Designing a minibinder against ferredoxin

The target was a ferredoxin from the Bacteroidota/Chlorobiota group.

Target sequence: MAYIVAEPCVGCTFTDCVEVCPVDCFYVGPNFIVIHPDECIDCNACVPVCPVEAIYPEDELPEKWAHYAEWNAYLAPRWQALGHNLIEKRPESPPATDLSCAERPRSETDILTWEDDVQDEPGT

Starting binder sequence: GPRRRRRLARLGARGLERYIVDVQYEYYRRRYGADAEKYMPLFREQARRAAPRFLARRRARALQ

Predicted starting complex, target first:
């Protein structure tokens, strides 16, 4: 079973999830975070600490976000190859009590890549 | 990172469980202080579920 970072993370990137990950399976882009499905050990530790509830086990992922499963699997090895393994909370990320990043239209916010990831996204 | 992954590769089941619990506890301790203690049953359950999966994956890679 996979764990999936979904749309609520886009543009927020709180990174609290990273602090509780025992295997460092998170990879970061400019405005999003993904889980490497082959490195995750399914402990569920990251789910309750995300301030915007962006992380789901695959079997609980809302249907409207189903394409994020493919995006996590696609982006994680690519950001891994570029050296973007995230192993600690980033100082530029908002504190968990500041949810202002969630006030903007997420459906209009593109997932940004490091320029070397200019490729078709899974799904739409 | 790579150094954490090397350390995890050498731990047995009890060592992995203890490590996974400690990672959760340190985060909750920073966040909630002494109230972190009430989450210990959760951390132990998460660790008990996850440690065998890590070991099984490690064994499978060693056989390839």
């Amino acid at each position: 079973m996979a764990y999936i970072v979904a749309e609520p993370c886009v543009g927020c990137t709180f990174t609290d999830c990273v602090e509780v990950c025992p295997v460092d399976c998170f990879y970061v882009g400019p405005n999003f975070i993904v889980i490497h499905p082959d490195e995750c050990i399914d402990c569920n530790a990251c789910v309750p600490v995300c301030p915007v509830e962006a992380i789901y086990p695959e079997d609980e992922l809302p249907e409207k976000w189903a394409h994020y499963a493919e995006w996590n699997a696609y982006l994680a090895p690519r950001w891994q190859a570029l050296g973007h393994n995230l192993i600690e909370k980033r100082p530029e990320s908002p504190p968990a009590t500041d949810l202002s990043c969630a006030e903007r239209p997420r459906s209009e916010t593109d997932i940004l890549t490091w320029e070397d990831d200019v490729q078709d996204e899974p799904g739409t | 990172g790579p150094r954490r992954r090397r350390r995890l590769a050498r731990l047995g089941a009890r060592g992995l469980e203890r490590y996974i619990v400690d990672v959760q506890y340190e985060y909750y301790r920073r966040r909630y202080g002494a109230d972190a203690e009430k989450y210990m049953p959760l951390f132990r359950e998460q660790a008990r579920r996850a440690a065998p999966r890590f070991l099984a994956r490690r064994r499978a890679r060693a056989l390839q």

All structures and outcomes here were predicted by computation, and none was measured.

1. As a result of R to V at position 53, predicted affinity toward the target was gained. In the binder's third helix, the arginine had rested against target I41 and D42, forming a salt bridge with the latter. Valine kept only the I41 contact, which suggests that a compact hydrophobic group suited this spot better than a long, flexible, charged one. This candidate became the template, the design on which further mutations were made.

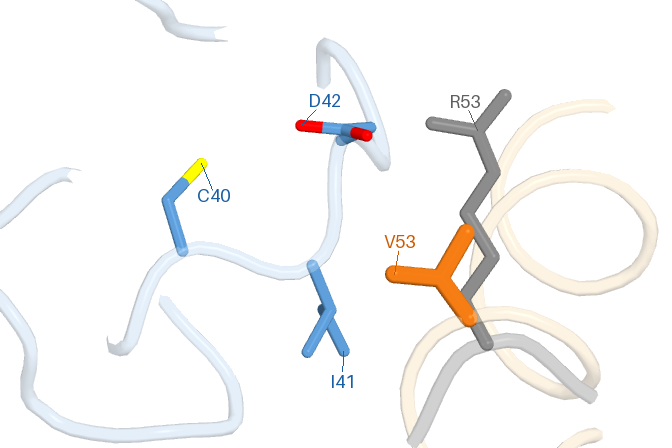
R to V at position 53, with the old side chain in gray, the new one in orange and target C40, I41 and D42 in blue. These views use one predicted model apiece and draw its polar contacts as dashes; only those that persist from model to model count as bonds in the text.

2. Y to K at position 27 was predicted to be highly unfavorable for binding. From the second helix, the tyrosine had hydrogen-bonded to target D16 and lain against E19, V20 and V49. With lysine, the binder could not be placed reliably. A positive charge might seem a match for the nearby acids, but it probably could not replace a broad ring covering the valines.

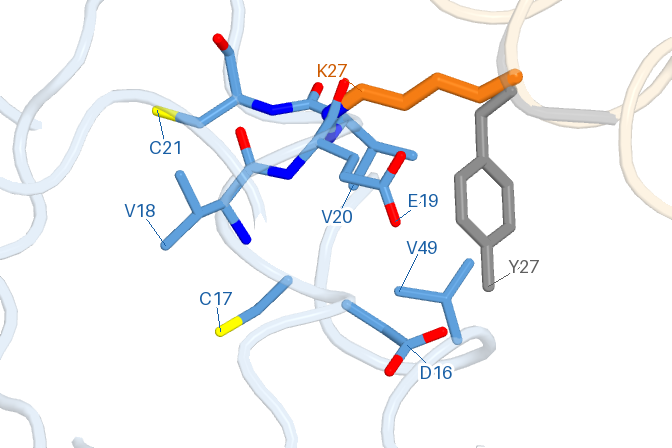
Y to K at position 27, overlaid on the earlier design's pose, near target D16, E19, V20 and V49.

3. For V to I at position 53, computed binding to the target was much lower. Valine had sat against target I41, whereas the isoleucine candidate had no dependable binding arrangement. Isoleucine is only one carbon larger, so the position may have had little room to spare.

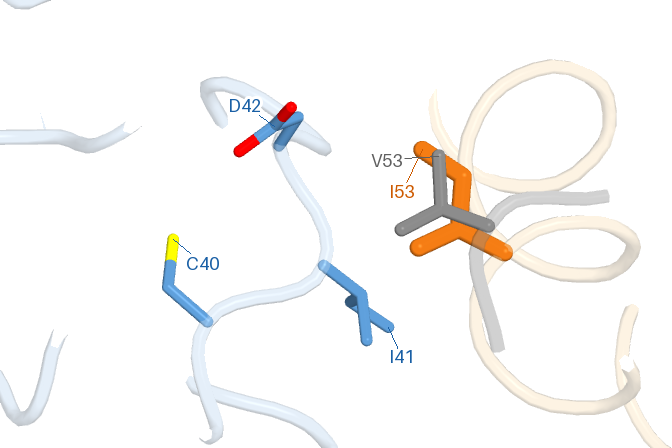
V to I at position 53, beside target C40, I41 and D42.

4. According to the structural model, F to I at position 54 together with R to Y at position 57 greatly decreased binding. In the third helix, binder F54 had covered target V23 and I41, while binder R57 had hydrogen-bonded to the backbone of target P37, D38 and C40. The new complex was too uncertain to interpret, and the loss could not be assigned to either mutation alone.

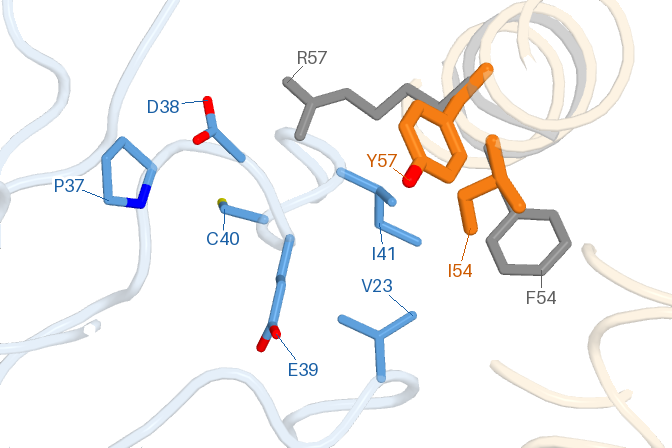
F to I at position 54 and R to Y at position 57, overlaid on the earlier design's pose, near target V23, P37, D38, C40 and I41.

5. The predicted verdict on R to H at position 4 was essentially unchanged binding. This first-helix arginine had made a salt bridge with target D24 and a hydrogen bond to the backbone of C21, and histidine made no lasting contact. Elsewhere, binder Q46 gained a hydrogen bond to the backbone of target N44, while binder R31 lost its salt bridge with target D16. The arginine's contacts were apparently dispensable or compensated, and the template kept R4.

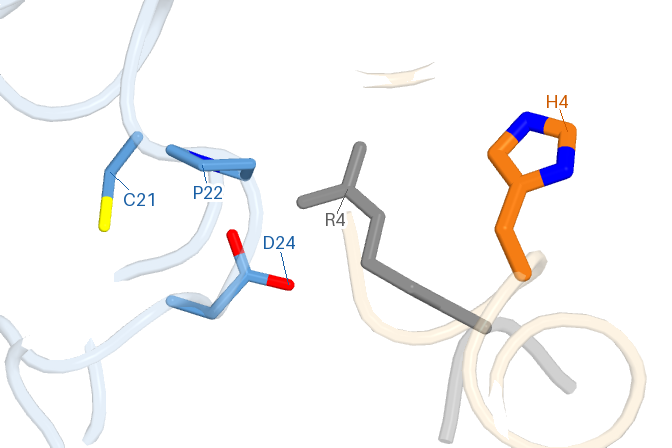
R to H at position 4, with target C21, P22 and D24.

6. Following E to A at position 45, the binder was expected to bind the target more strongly. Neither residue at this third-helix position touched the target consistently, and binder Q24 lost its contact with target A45, so the contacts did not explain the gain. Alanine's preference for helices, or one less negative charge near an acidic target, may have helped. The mutation was carried forward.

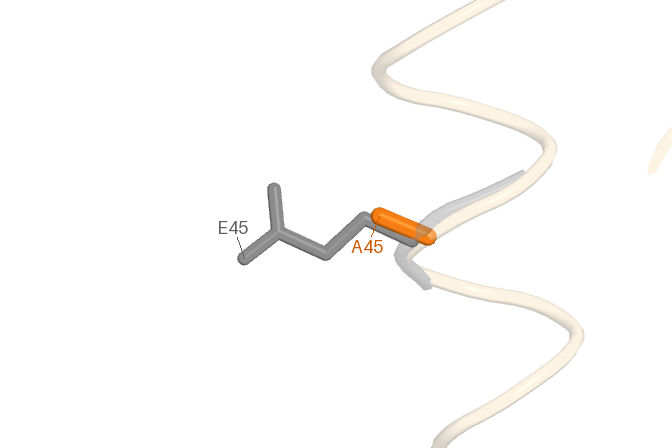
E to A at position 45, with no target residue near enough to be drawn.

7. As a result of Q to N at position 46, modelled affinity rose. In the third helix, glutamine had touched target C43 and A45, and the shorter asparagine touched C43 and N44. Binder Q24 regained its contact with target A45 but gave up a hydrogen bond to the backbone of target V20. The smaller amide plausibly fitted this cysteine-bearing loop more comfortably, and N46 joined the template.

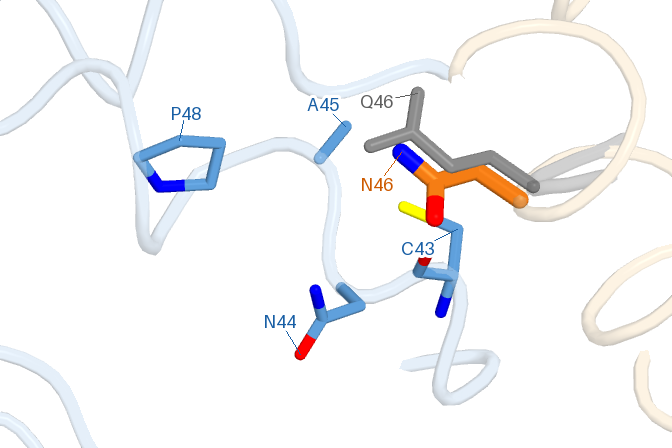
Q to N at position 46, facing target C43, N44, A45 and P48.

8. A to L at position 50 was computed to be strongly unfavorable. The alanine's methyl group had pointed from the third helix onto target I41 and C43, and with leucine no trustworthy complex emerged. The helix likely passed too close to the target loop to admit a bulkier group, even a hydrophobic one.

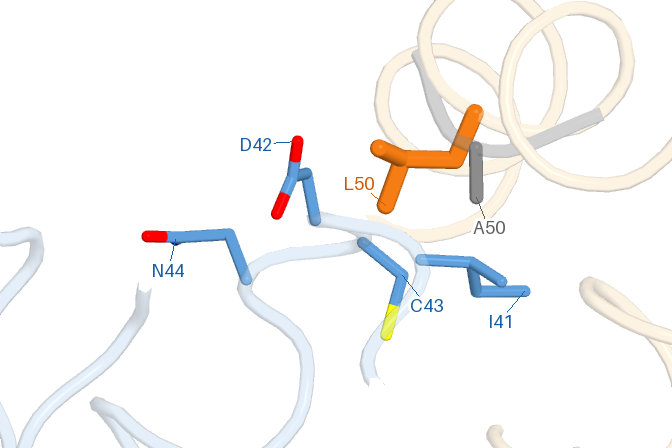
A to L at position 50, overlaid on the earlier design's pose, near target I41, D42, C43 and N44.

9. For G to M at position 1 combined with N to W at position 46, predicted binding was far lower. The binder's terminal glycine had made a backbone hydrogen bond to target D24, while methionine found no stable partner. Tryptophan kept the asparagine's contacts with target C43 and N44 and added A45 and P48. Binder R5 and Q24 gained hydrogen bonds to the target backbone, but R4 lost one, and binder Y27 and R49 stopped packing against target D16 and D42, respectively. The large ring may have shifted the interface, although its effect was not isolated.

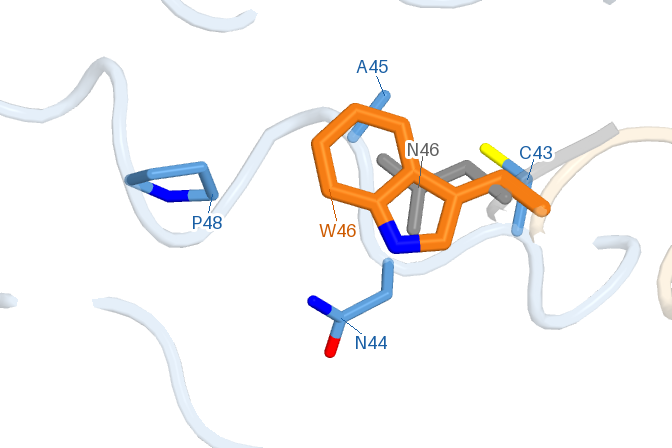
N to W at position 46, with target C43, N44, A45 and P48.

10. According to the structural model, V to A at position 23 sharply decreased binding. The binder's valine, in the second helix, had leaned on target V20, and the alanine candidate could not be positioned with any certainty. Trimming the side chain presumably removed important hydrophobic packing.

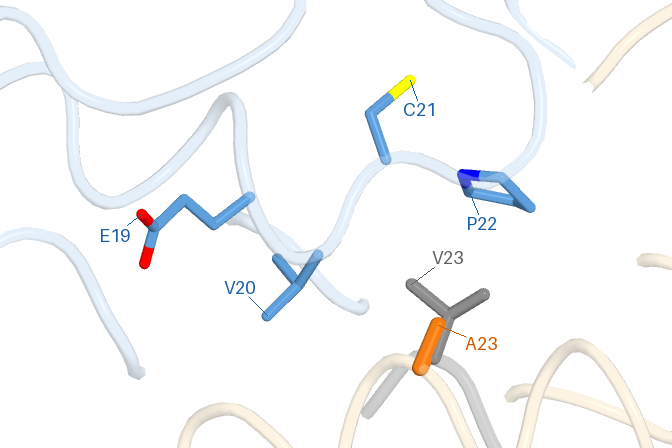
V to A at binder position 23, near target E19, V20, C21 and P22.

11. The computed verdict on R to D at position 57 was roughly unchanged binding. Arginine had hydrogen-bonded to the backbone of target D38 and C40, whereas aspartate held no persistent contact. The binder's N-terminus also rearranged: G1 now bonded backbone to backbone with target V23 and D24, and binder R4 traded its bond to target C21 for contact with V23. Either these shifts compensated or the arginine had contributed little. The template retained R57.

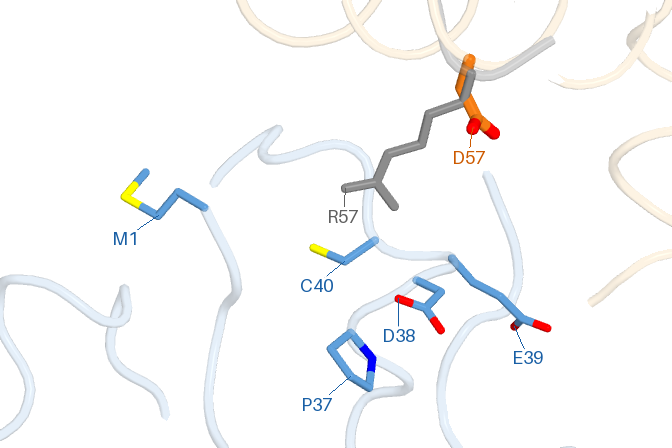
R to D at position 57, beside target P37, D38, E39 and C40.

12. Following Y to V at position 27 and F to W at position 54, the binder was predicted to bind much more weakly. Valine still touched target E19 and V20 but no longer reached D16 or V49. Tryptophan kept the phenylalanine's contacts with target V23 and I41 and added P22. Binder G1 and R4 also lost hydrogen bonds, and R49 left target C43. Losing the tyrosine was a plausible cause, given candidate 2, but the tryptophan could have contributed.

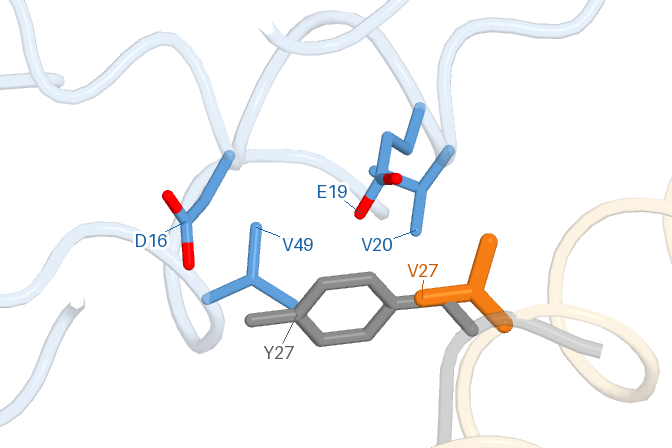
Y to V at position 27, with target D16, E19, V20 and V49.

13. As a result of L to I at position 42, predicted affinity was neither appreciably gained nor lost. This third-helix leucine had only grazed target P48, and isoleucine made no regular contact. The position seemed too peripheral for such a swap to matter, and L42 stayed.

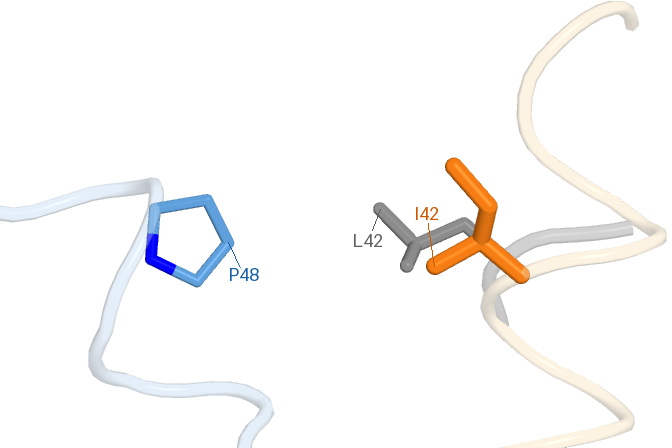
L to I at position 42, near target P48.

14. F to Y at position 54 had practically no effect on modelled binding. Tyrosine lay against target V23 and I41 just as phenylalanine had. The shared aromatic ring apparently did the work, with no evident benefit from the hydroxyl, so the template kept F54.

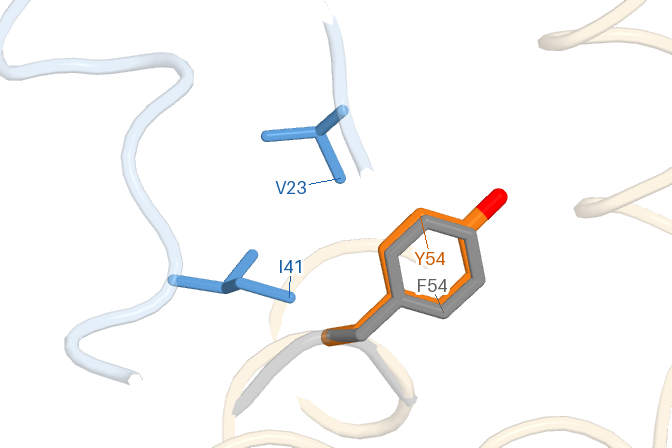
F to Y at position 54, with target V23 and I41.

15. For V to I at position 53, now on a template carrying A45 and N46, expected binding was far lower. This time the complex was interpretable: isoleucine reached target D42 as well as I41, and binder R57 lost its packing against target D38. The extra bulk may have nudged this end of the helix out of its preferred position.

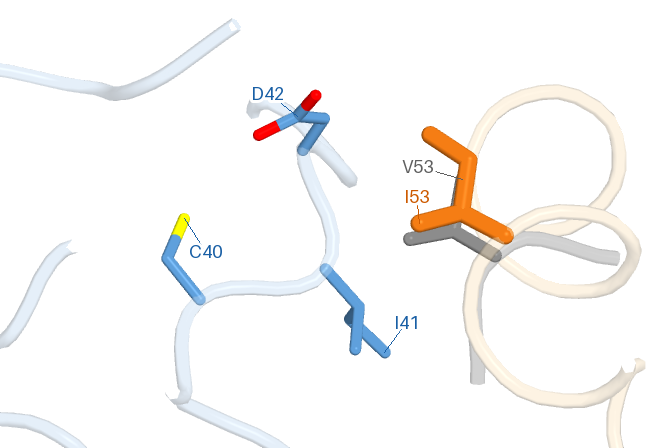
V to I at position 53 in the later template, near target C40, I41 and D42.

16. According to the structural model, V to R at position 53 decreased binding. Restoring the original arginine recovered the salt bridge with target D42 but sacrificed the I41 contact. Binder R49 also stopped packing against target D42 and C43, as did binder R57 against target D38. As in the first candidate, a snug nonpolar fit appeared to be worth more here than a charge pair.

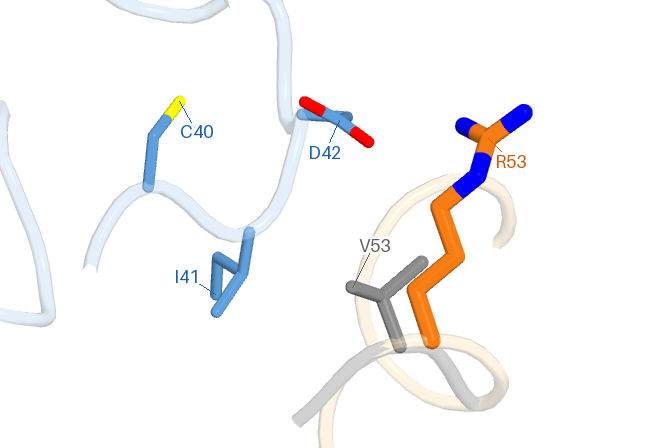
V to R at position 53, with target C40, I41 and D42.

17. The predicted verdict on A to D at position 9 together with A to G at position 50 was improved binding. Position 9, in the first helix, had no sustained target contact before or after. At position 50, glycine only brushed target I41 and C43, where alanine had packed against them. Removing the methyl group may have eased a tight approach, but neither mutation was tested alone. Both entered the template.

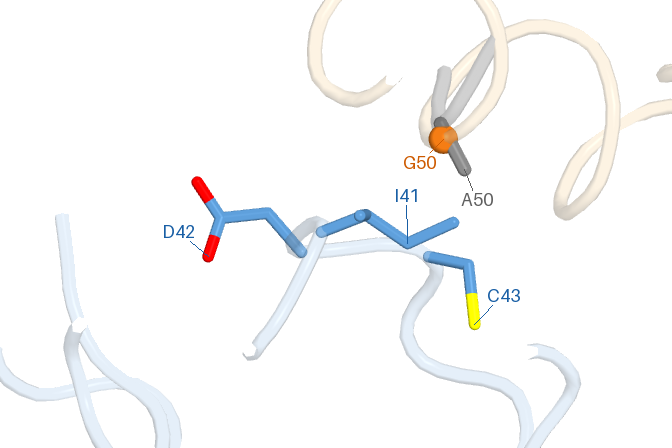
A to G at position 50, facing target I41, D42 and C43.

18. Following G to I at position 50, the binder was expected to bind far more weakly. Glycine's light touch on target I41 and C43 gave way to a complex that could not be modelled reliably. Together with the leucine result, this suggested that large side chains did not fit here.

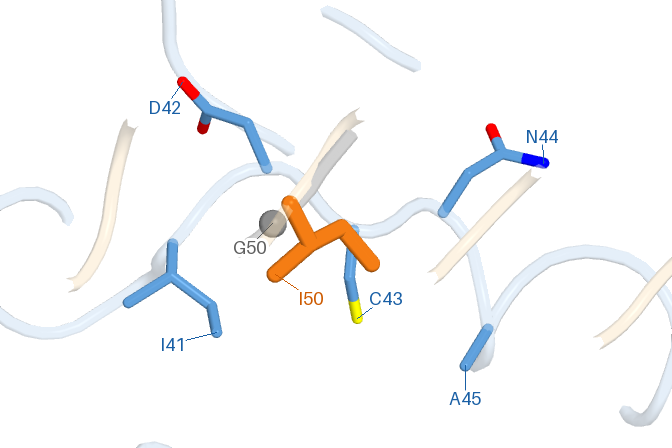
G to I at position 50, overlaid on the earlier design's pose, near target I41, D42, C43, N44 and A45.

19. As a result of N to R at position 46, computed affinity fell. Arginine kept the contact with target C43 but exchanged N44 for A45, the pattern glutamine had shown. Every longer side chain tried here reached target A45, so the short reach of asparagine seemed the better match. The template kept N46.

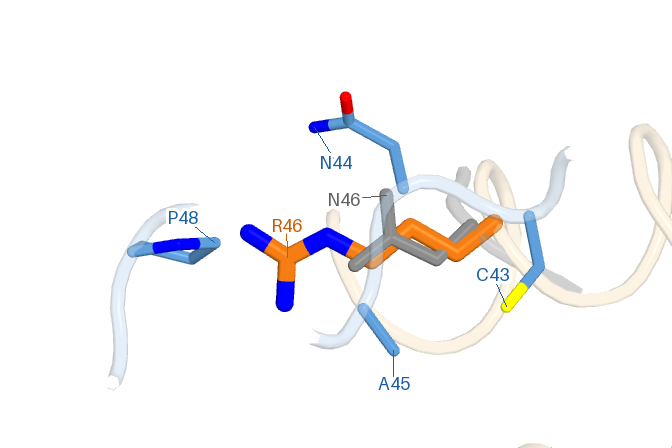
N to R at position 46, with target C43, N44, A45 and P48.

The best design was candidate 17, predicted to bind far better than the starting binder. It carried A to D at position 9, E to A at position 45, Q to N at position 46, A to G at position 50 and R to V at position 53.

Final binder sequence: GPRRRRRLDRLGARGLERYIVDVQYEYYRRRYGADAEKYMPLFRANARRGAPVFLARRRARALQ

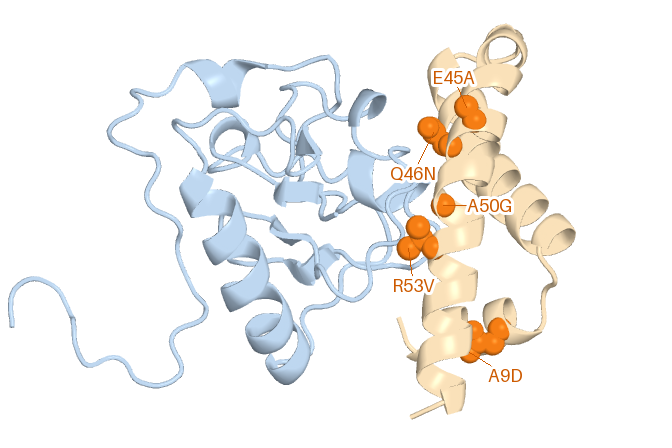
The whole final complex, with the target in pale blue, the binder in pale orange and the side chains that differ from the start as orange spheres.

On the binder's second helix, the predictions favored keeping valine at position 23 against target V20, and tyrosine at position 27 to cover target V20 and V49 while hydrogen-bonding to D16. Around them, binder Y19 and I20 rested on target P22, binder Y28 met target V49, and binder R30 paired with target E19, although these positions were never varied.

Along the third helix, the predictions favored compact residues facing the target loop from I41 to N44: asparagine at position 46, glycine or alanine at 50 and valine at 53. Phenylalanine and tyrosine served about equally at position 54, against target V23 and I41. Alanine was preferred to glutamate at position 45 despite making no direct contact, while binder R4 and R57 each tolerated a replacement that removed their polar contacts. The changes to avoid, by these predictions, were trimming binder V23, giving up the ring of binder Y27 and adding bulk at positions 46, 50 or 53, even where a larger residue offered more contacts or a salt bridge.